The starting design was an antibody Fv, a heavy-chain variable domain (HC) paired with a light-chain one (LC), set against the loops of a DOMON-like domain-containing protein. All structures and binding outcomes here are predictions, with no experimental measurements behind them.

Target: MASYELSAFDRFHAVSVVGAIEQQAPHTLNVGFWIRDPNQLIVWPQEVAAHPRQDFLWEETCFEIFVGVHDEDYYREINLSPSQAWQSYQFEEYRYPESMPPLAAYDIELNHLKRTHYGLNVSLDLGQFMQQHRLKWANLYLGLTAVLKTKEGMQYYAMQHSGKSADFHNKRDWLHQF

Starting design: VH: DVQLQESGPSLVKPSQTLSLTCSVTGDSVTSHTWSWIRKFPGNRLEYMGYVSIRGKARYNPSLKSRISITRDTSKNQYYLDLNSVTTEDTATYYCANDWRDYWGQGTLVTVSA VL: DIVLTQSPATLSVTPGNSVSLSCRASQSVHNYLHWYQQKSHESPRLLIKFASTRVSGIPSRFSGSGSGTDFTLSINSVETEDFGMYFCQQIGSFPPTFGGGTKLEIK

This is the structural model for those sequences.
Amino acid sequence: MASYELSAFDRFHAVSVVGAIEQQAPHTLNVGFWIRDPNQLIVWPQEVAAHPRQDFLWEETCFEIFVGVHDEDYYREINLSPSQAWQSYQFEEYRYPESMPPLAAYDIELNHLKRTHYGLNVSLDLGQFMQQHRLKWANLYLGLTAVLKTKEGMQYYAMQHSGKSADFHNKRDWLHQF
Amino acid sequence: DVQLQESGPSLVKPSQTLSLTCSVTGDSVTSHTWSWIRKFPGNRLEYMGYVSIRGKARYNPSLKSRISITRDTSKNQYYLDLNSVTTEDTATYYCANDWRDYWGQGTLVTVSA
Amino acid sequence: DIVLTQSPATLSVTPGNSVSLSCRASQSVHNYLHWYQQKSHESPRLLIKFASTRVSGIPSRFSGSGSGTDFTLSINSVETEDFGMYFCQQIGSFPPTFGGGTKLEIK
Repeated sequence: MASYELSAFDRFHAVSVVGAIEQQAPHTLNVGFWIRDPNQLIVWPQEVAAHPRQDFLWEETCFEIFVGVHDEDYYREINLSPSQAWQSYQFEEYRYPESMPPLAAYDIELNHLKRTHYGLNVSLDLGQFMQQHRLKWANLYLGLTAVLKTKEGMQYYAMQHSGKSADFHNKRDWLHQF
Repeated sequence: DVQLQESGPSLVKPSQTLSLTCSVTGDSVTSHTWSWIRKFPGNRLEYMGYVSIRGKARYNPSLKSRISITRDTSKNQYYLDLNSVTTEDTATYYCANDWRDYWGQGTLVTVSA
Repeated sequence: DIVLTQSPATLSVTPGNSVSLSCRASQSVHNYLHWYQQKSHESPRLLIKFASTRVSGIPSRFSGSGSGTDFTLSINSVETEDFGMYFCQQIGSFPPTFGGGTKLEIK
């Protein structure tokens, strides 16, 4: 298990976010997000029944996982809402195709998504994605991000912000190696 | 308001390189993925490829290594080069943004001896 | 490449009548299919995106339906300005591909 403190793009320090990553053989990815919000600034979306796929989750508080492939341009983005909605998107290279909403990925499945007292836990099945592309864990790298809707505005958290604007699709900022 | 305008020769001889320019106005060539699409006689459309927001190109495999798509950010233009043309490359060539909200008017290129 | 088969190749219709145009994909494209209209001497015009979402400014007589491999463009009460070519396009797998088109002409 590896953990990362996420930082806001703006100089916003009122909320801390930690993400932890664990691989589980053969193709299971477990991620936990832990939030410290002592002033209760985060606006949490209302919980829904079951785990529907839903677009535009980033318009509210949303946790995201980026799955990159070493030496390849394609990647997957997984959006996870505290509401229990989720979505997976496929990209063939940096923000391509530009469709809005992005094209859904059907080669990543949700095992479970659980809202906790301090955050969110998720388990993802990467089996179809990894098998179709003949990938092992060593071929992958991971980015963790969060969009936090706060009473003071939207805040964009990531492992790293290397660009001049908040851009979660910058592969340089996806720091986790397997 | 985004506008796209194709320019280049209307006649190219076999074995030569077809070179076209797309001039973009109303937006930056770095703001979107930009594509080339052609329409053959008989109304068959073919997606040729794109140049991405970051300047990388990707091509339809059917064109093999004959195709090059590039851009010039200072001129706000992007380009198509198709080498080793044959009469089968006779078509109307369009520039378009990715997923085709905006199209140029098209330019007919005839490949003939 | 994903092959899109449009039928019929030509459809003759009297203005005021309704028509349906078919597009079939060689494998599932989910809802990642667009419909275009192209009139003589004009560029293609996007009518329907994502199988069923009408683009802003497109008349309500145009509608799209279907998912997976079978898709339909419907035009209720065809008007004289609707005559021309209609193409479907898939965007679910690179390269994007187009159908062979349906010509809508006056009967």

Residues are numbered sequentially along each chain, without an antibody numbering scheme. The Fv lay mainly along the target's stretch from Glu92 to Tyr106. In CDR-H2, HC Tyr50 and Ser52 hydrogen-bonded to target Glu93, HC Arg58 formed a salt bridge with target Glu92, and HC Ile53 and Arg54 rested on target Tyr94. HC His32, Thr33 and Trp99 gathered around target Glu98, while both chains touched target Tyr96. LC Phe50, Tyr32 and His30 covered the far end of the stretch. Each new design was compared with the parent, the best design up to that point.

The first edit, HC Ser52Thr, made the modelled interaction much weaker. The serine had hydrogen-bonded to target Glu93, and the variant could not be placed on the target with confidence. Threonine keeps the hydroxyl but adds a methyl group next to the backbone, so that branch may have crowded the site or turned the hydroxyl away.

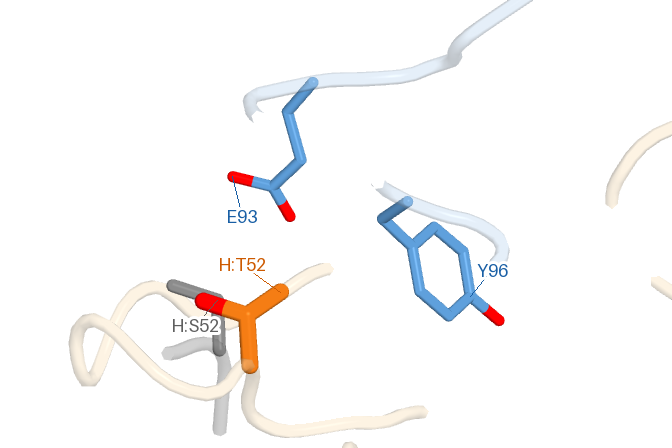
HC Ser52Thr beside target Glu93 and Tyr96, with the old side chain in gray, the new one in orange and the target's residues in blue. Only one of the repeated predictions is pictured each time, with dashes for its possible hydrogen bonds; the description keeps to bonds found in a majority of the models.

LC His30Met was predicted to impair binding severely. The histidine, in CDR-L1, had lain against target Tyr106, and no reliable pose emerged with methionine. A flexible chain may be a poor substitute for a compact, flat ring against tyrosine.

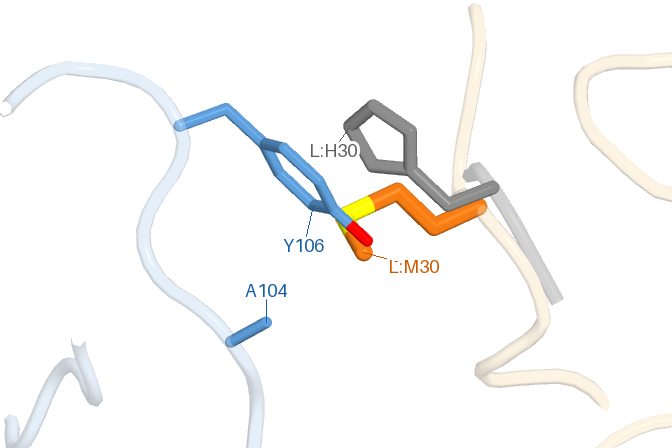
LC His30Met near target Ala104 and Tyr106, with the variant laid onto the parent's pose.

A design combining HC Arg54Ala and LC Phe50Tyr was predicted to bind more weakly. The arginine had covered target Tyr94 and hydrogen-bonded to target Asn170, while the phenylalanine had sat on target Ser99, Met100 and Pro101. Alanine lacks arginine's reach, and tyrosine brings a hydroxyl to a largely nonpolar patch. Either could have mattered, but the pose was uncertain and the edits cannot be separated.

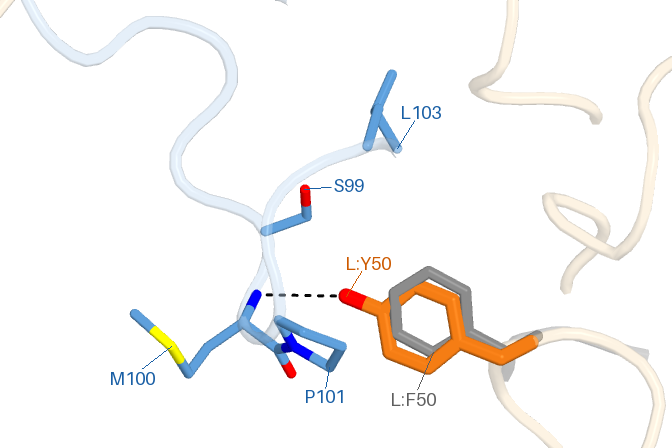
LC Phe50Tyr with target Ser99, Met100, Pro101 and Leu103.

HC Tyr50Phe together with HC Ser52Thr was strongly disfavored by the calculation. Both original residues had hydrogen-bonded to target Glu93, and the tyrosine had also leaned on target Tyr96. Phenylalanine cannot make that bond, and no dependable pose was found. Since Ser52Thr had been very damaging alone, however, this says little about the tyrosine's hydroxyl.

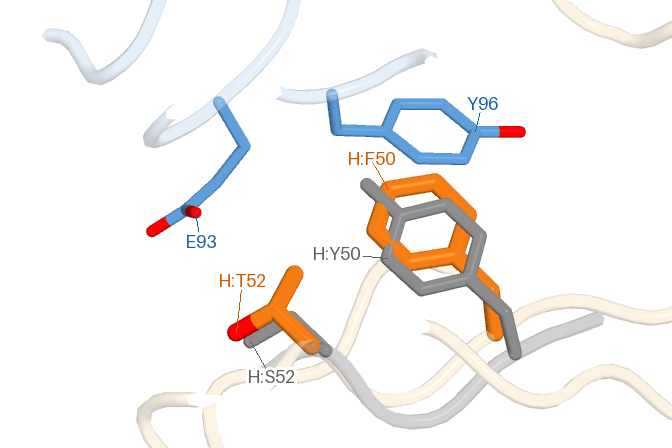
HC Tyr50Phe and Ser52Thr next to target Glu93 and Tyr96.

With HC Ile53Trp and HC Arg58Val, the modelled interaction became far weaker. The isoleucine had nestled against target Tyr94, and the arginine had paired with target Glu92. Valine gives up that salt bridge, and tryptophan may be too bulky for the isoleucine's place. The variant had no trustworthy pose, and neither edit can be singled out.

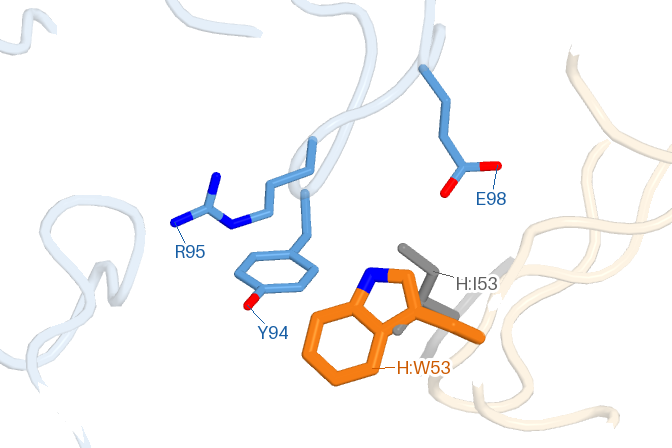
HC Ile53Trp near target Tyr94, Arg95 and Glu98, with the variant superimposed on the parent's pose.

HC Asp101Asn, in CDR-H3, was predicted to improve binding. Neither residue made steady contact with the target, but the neighbors changed. HC Asn97 gained a hydrogen bond to target Glu98 and HC Arg100 gained a salt bridge with it, while HC Asp98 lost its contact with target Tyr96. Removing a negative charge may have freed the adjacent arginine to engage the glutamate. This design became the parent.

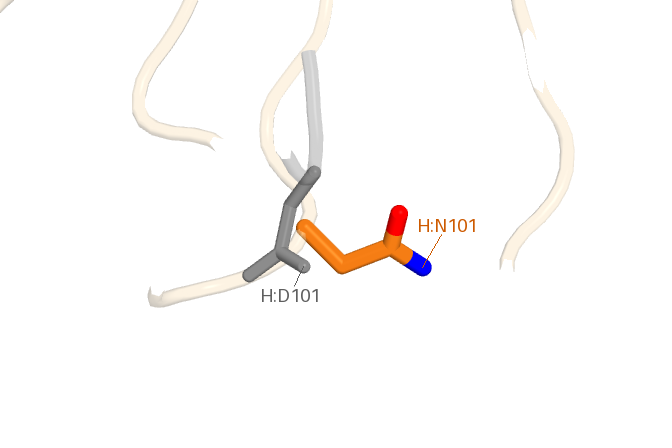
HC Asp101Asn, with no target residue close enough to be drawn.

HC Ser52Leu was predicted to bind much more weakly. In this parent the serine only grazed target Glu93, yet replacing it left no convincing pose. Leucine is bulky and cannot donate a side-chain hydrogen bond, which probably makes it a poor neighbor for a carboxylate.

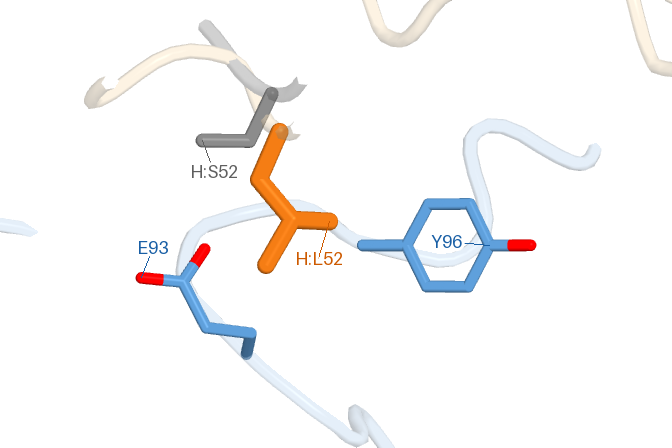
HC Ser52Leu alongside target Glu93 and Tyr96.

LC Tyr32Val left predicted binding about the same. The tyrosine had packed against target Leu103 and hydrogen-bonded to the backbone of target Ala104. Valine kept the leucine contact without the bond, and LC Phe50 now reached the leucine too. The hydrogen bond therefore seemed dispensable, perhaps because nonpolar packing compensated. The parent kept its tyrosine.

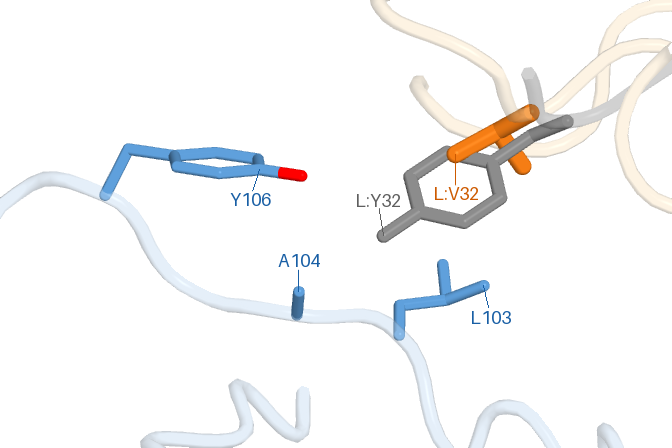
LC Tyr32Val with target Leu103, Ala104 and Tyr106.

The calculation disfavored LC Phe50Trp, in CDR-L2. Phenylalanine had rested on target Met100 and Pro101, whereas tryptophan kept the proline, lost the methionine and picked up target Ser99 and Leu103. The larger ring apparently sat differently on this patch, and its new contacts may not have made up for the shift.

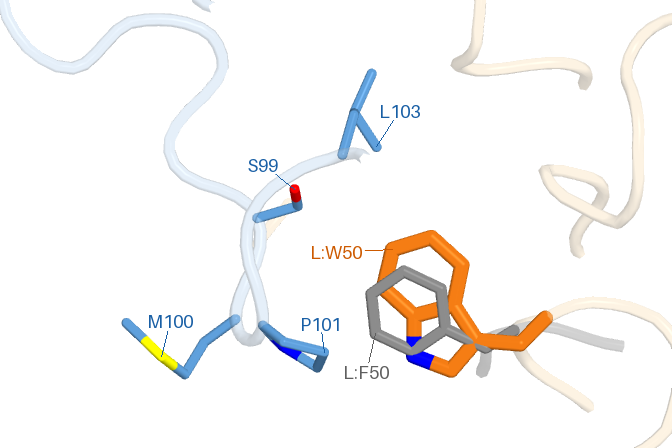
LC Phe50Trp among target Ser99, Met100, Pro101 and Leu103.

LC Gly92Leu, in CDR-L3, strengthened the modelled interaction. Glycine had just brushed target Leu103, and leucine lightly touched target Gln90 and Glu92 as well. It may have filled spare room at the edge of the interface or restricted a flexible loop, though such faint contacts leave the reason open. The edit was carried forward.

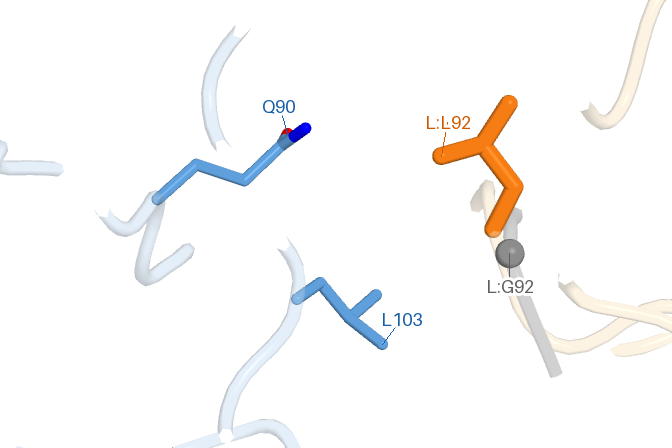
LC Gly92Leu near target Gln90 and Leu103.

LC Tyr32Trp was predicted to impair binding. Tryptophan stayed on target Leu103 and packed against target Ala104, in place of the tyrosine's hydrogen bond to that residue's backbone. Valine had lost the same bond without a clear cost, so the bulk or shape of the indole is the likelier problem.

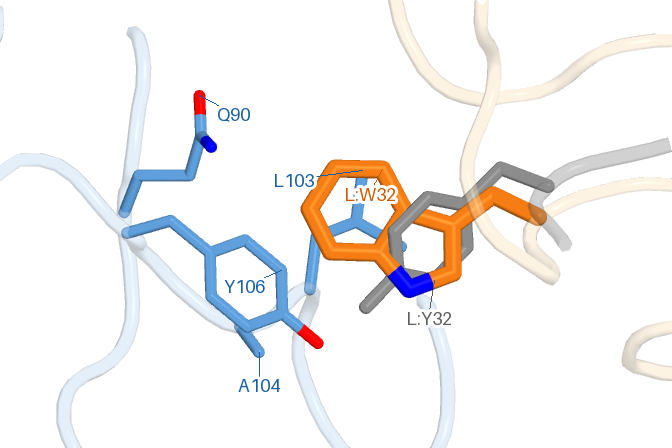
LC Tyr32Trp with target Gln90, Leu103, Ala104 and Tyr106.

The modelled interaction got weaker with LC His30Trp. Both the old and new rings lay against target Tyr106, so the contacts do not explain the loss. Being aromatic was evidently not enough here.

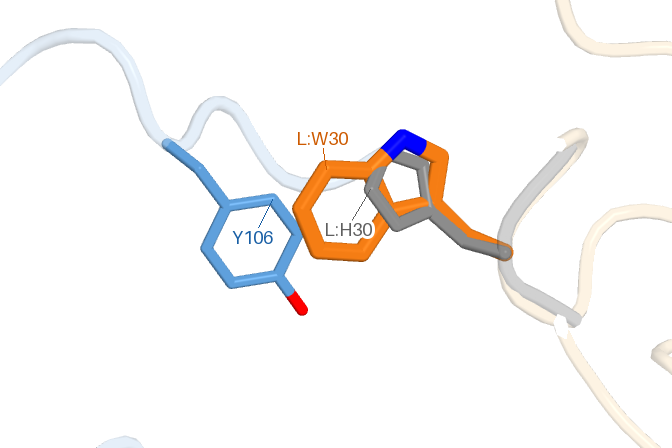
LC His30Trp beside target Tyr106.

LC His30Leu was also predicted to bind more weakly, although leucine likewise kept the contact with target Tyr106. Methionine, tryptophan and leucine had now all fallen short, suggesting that the site suits histidine's small, polar ring better than a more hydrophobic side chain.

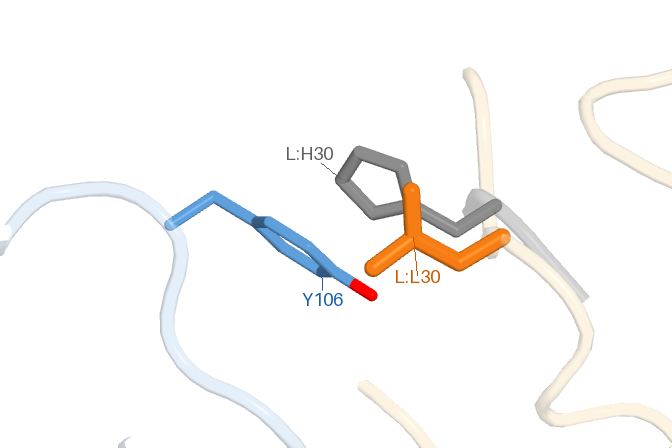
LC His30Leu beside target Tyr106.

HC Trp99Phe made no clear difference to predicted binding. Phenylalanine covered the same run of target residues as tryptophan, from Tyr96 through Pro97 and Glu98 to Ser99, and LC Phe94 gained a contact with target Tyr96. The smaller aromatic seemed sufficient for this surface, but with no clear gain, the tryptophan stayed.

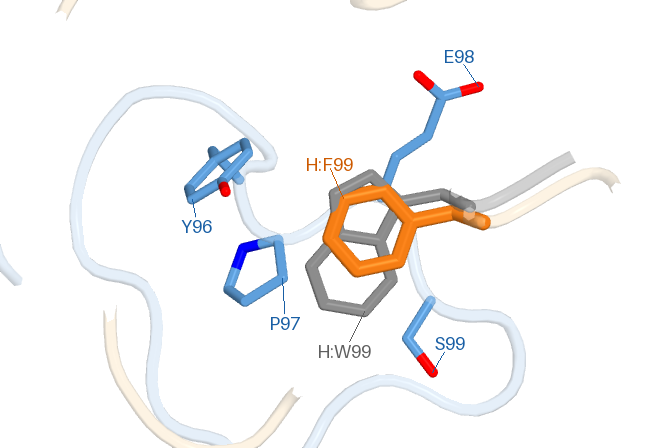
HC Trp99Phe against target Tyr96, Pro97, Glu98 and Ser99.

LC Pro96Leu was favored by the calculation. The proline had only skimmed target Tyr96, the leucine made no steady target contact, and HC Tyr50 stopped packing against target Glu93. These contacts do not account for the gain. An indirect effect on CDR-L3, or on how the two chains meet, is possible. This design became the new parent.

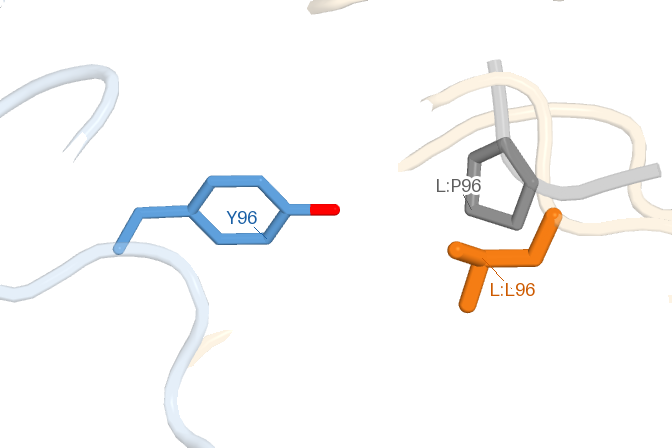
LC Pro96Leu near target Tyr96.

The design with HC Ser52Asn and LC Asn31Lys was predicted to bind more tightly. Asparagine at HC 52 kept the serine's hydrogen bond to target Glu93, while neither residue at LC 31 touched the target steadily. Elsewhere, LC Phe94 gained a backbone hydrogen bond to target Glu92 and packing against target Tyr96. Unlike leucine, asparagine can donate a hydrogen bond, and unlike threonine it does not branch next to the backbone, which may be why it fitted. The lysine might have helped through longer-range attraction to acidic target residues. Neither edit was tested alone, so the gain belongs to the pair, and both were kept.

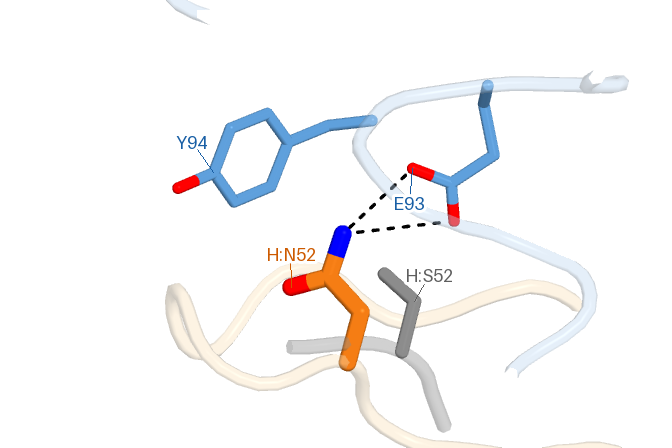
HC Ser52Asn next to target Glu93 and Tyr94.

That design was the best overall, with a confidently modelled interface and far stronger predicted binding than the start. It carried HC Ser52Asn and Asp101Asn, along with LC Asn31Lys, Gly92Leu and Pro96Leu.

Final design: VH: DVQLQESGPSLVKPSQTLSLTCSVTGDSVTSHTWSWIRKFPGNRLEYMGYVNIRGKARYNPSLKSRISITRDTSKNQYYLDLNSVTTEDTATYYCANDWRNYWGQGTLVTVSA VL: DIVLTQSPATLSVTPGNSVSLSCRASQSVHKYLHWYQQKSHESPRLLIKFASTRVSGIPSRFSGSGSGTDFTLSINSVETEDFGMYFCQQILSFPLTFGGGTKLEIK

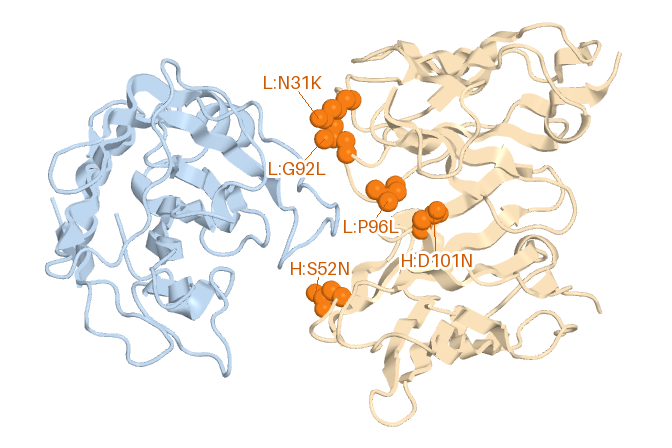
The whole final complex, with the target in pale blue, the binder in pale orange and the side chains that differ from the start as orange spheres.

Against this target, the predictions favor a binder that meets the loop's glutamates with hydrogen-bond donors and positive charge. HC Arg58 paired with target Glu92, HC Tyr50 and Asn52 bonded to target Glu93, and HC His32, Thr33 and Arg100 held target Glu98. HC 52 appears to need a small polar residue such as serine or asparagine, with threonine and leucine to be avoided. At HC 101, neutral asparagine was favored over aspartate.

Around those polar contacts, the predictions favor close packing without extra bulk. That means tryptophan or phenylalanine at HC 99 over target Tyr96 to Ser99, phenylalanine at LC 50 on target Pro101, tyrosine or valine at LC 32 on target Leu103, and histidine at LC 30 on target Tyr106. Tryptophan was disfavored at each of those LC positions, as were methionine and leucine at LC 30. HC Ile53 and Arg54 on target Tyr94 are reasonable to keep, though they were changed only alongside other edits. Finally, the calculation favored leucine at LC 92 and LC 96, where direct contact was faint or absent, so positions just behind the interface deserve attention too.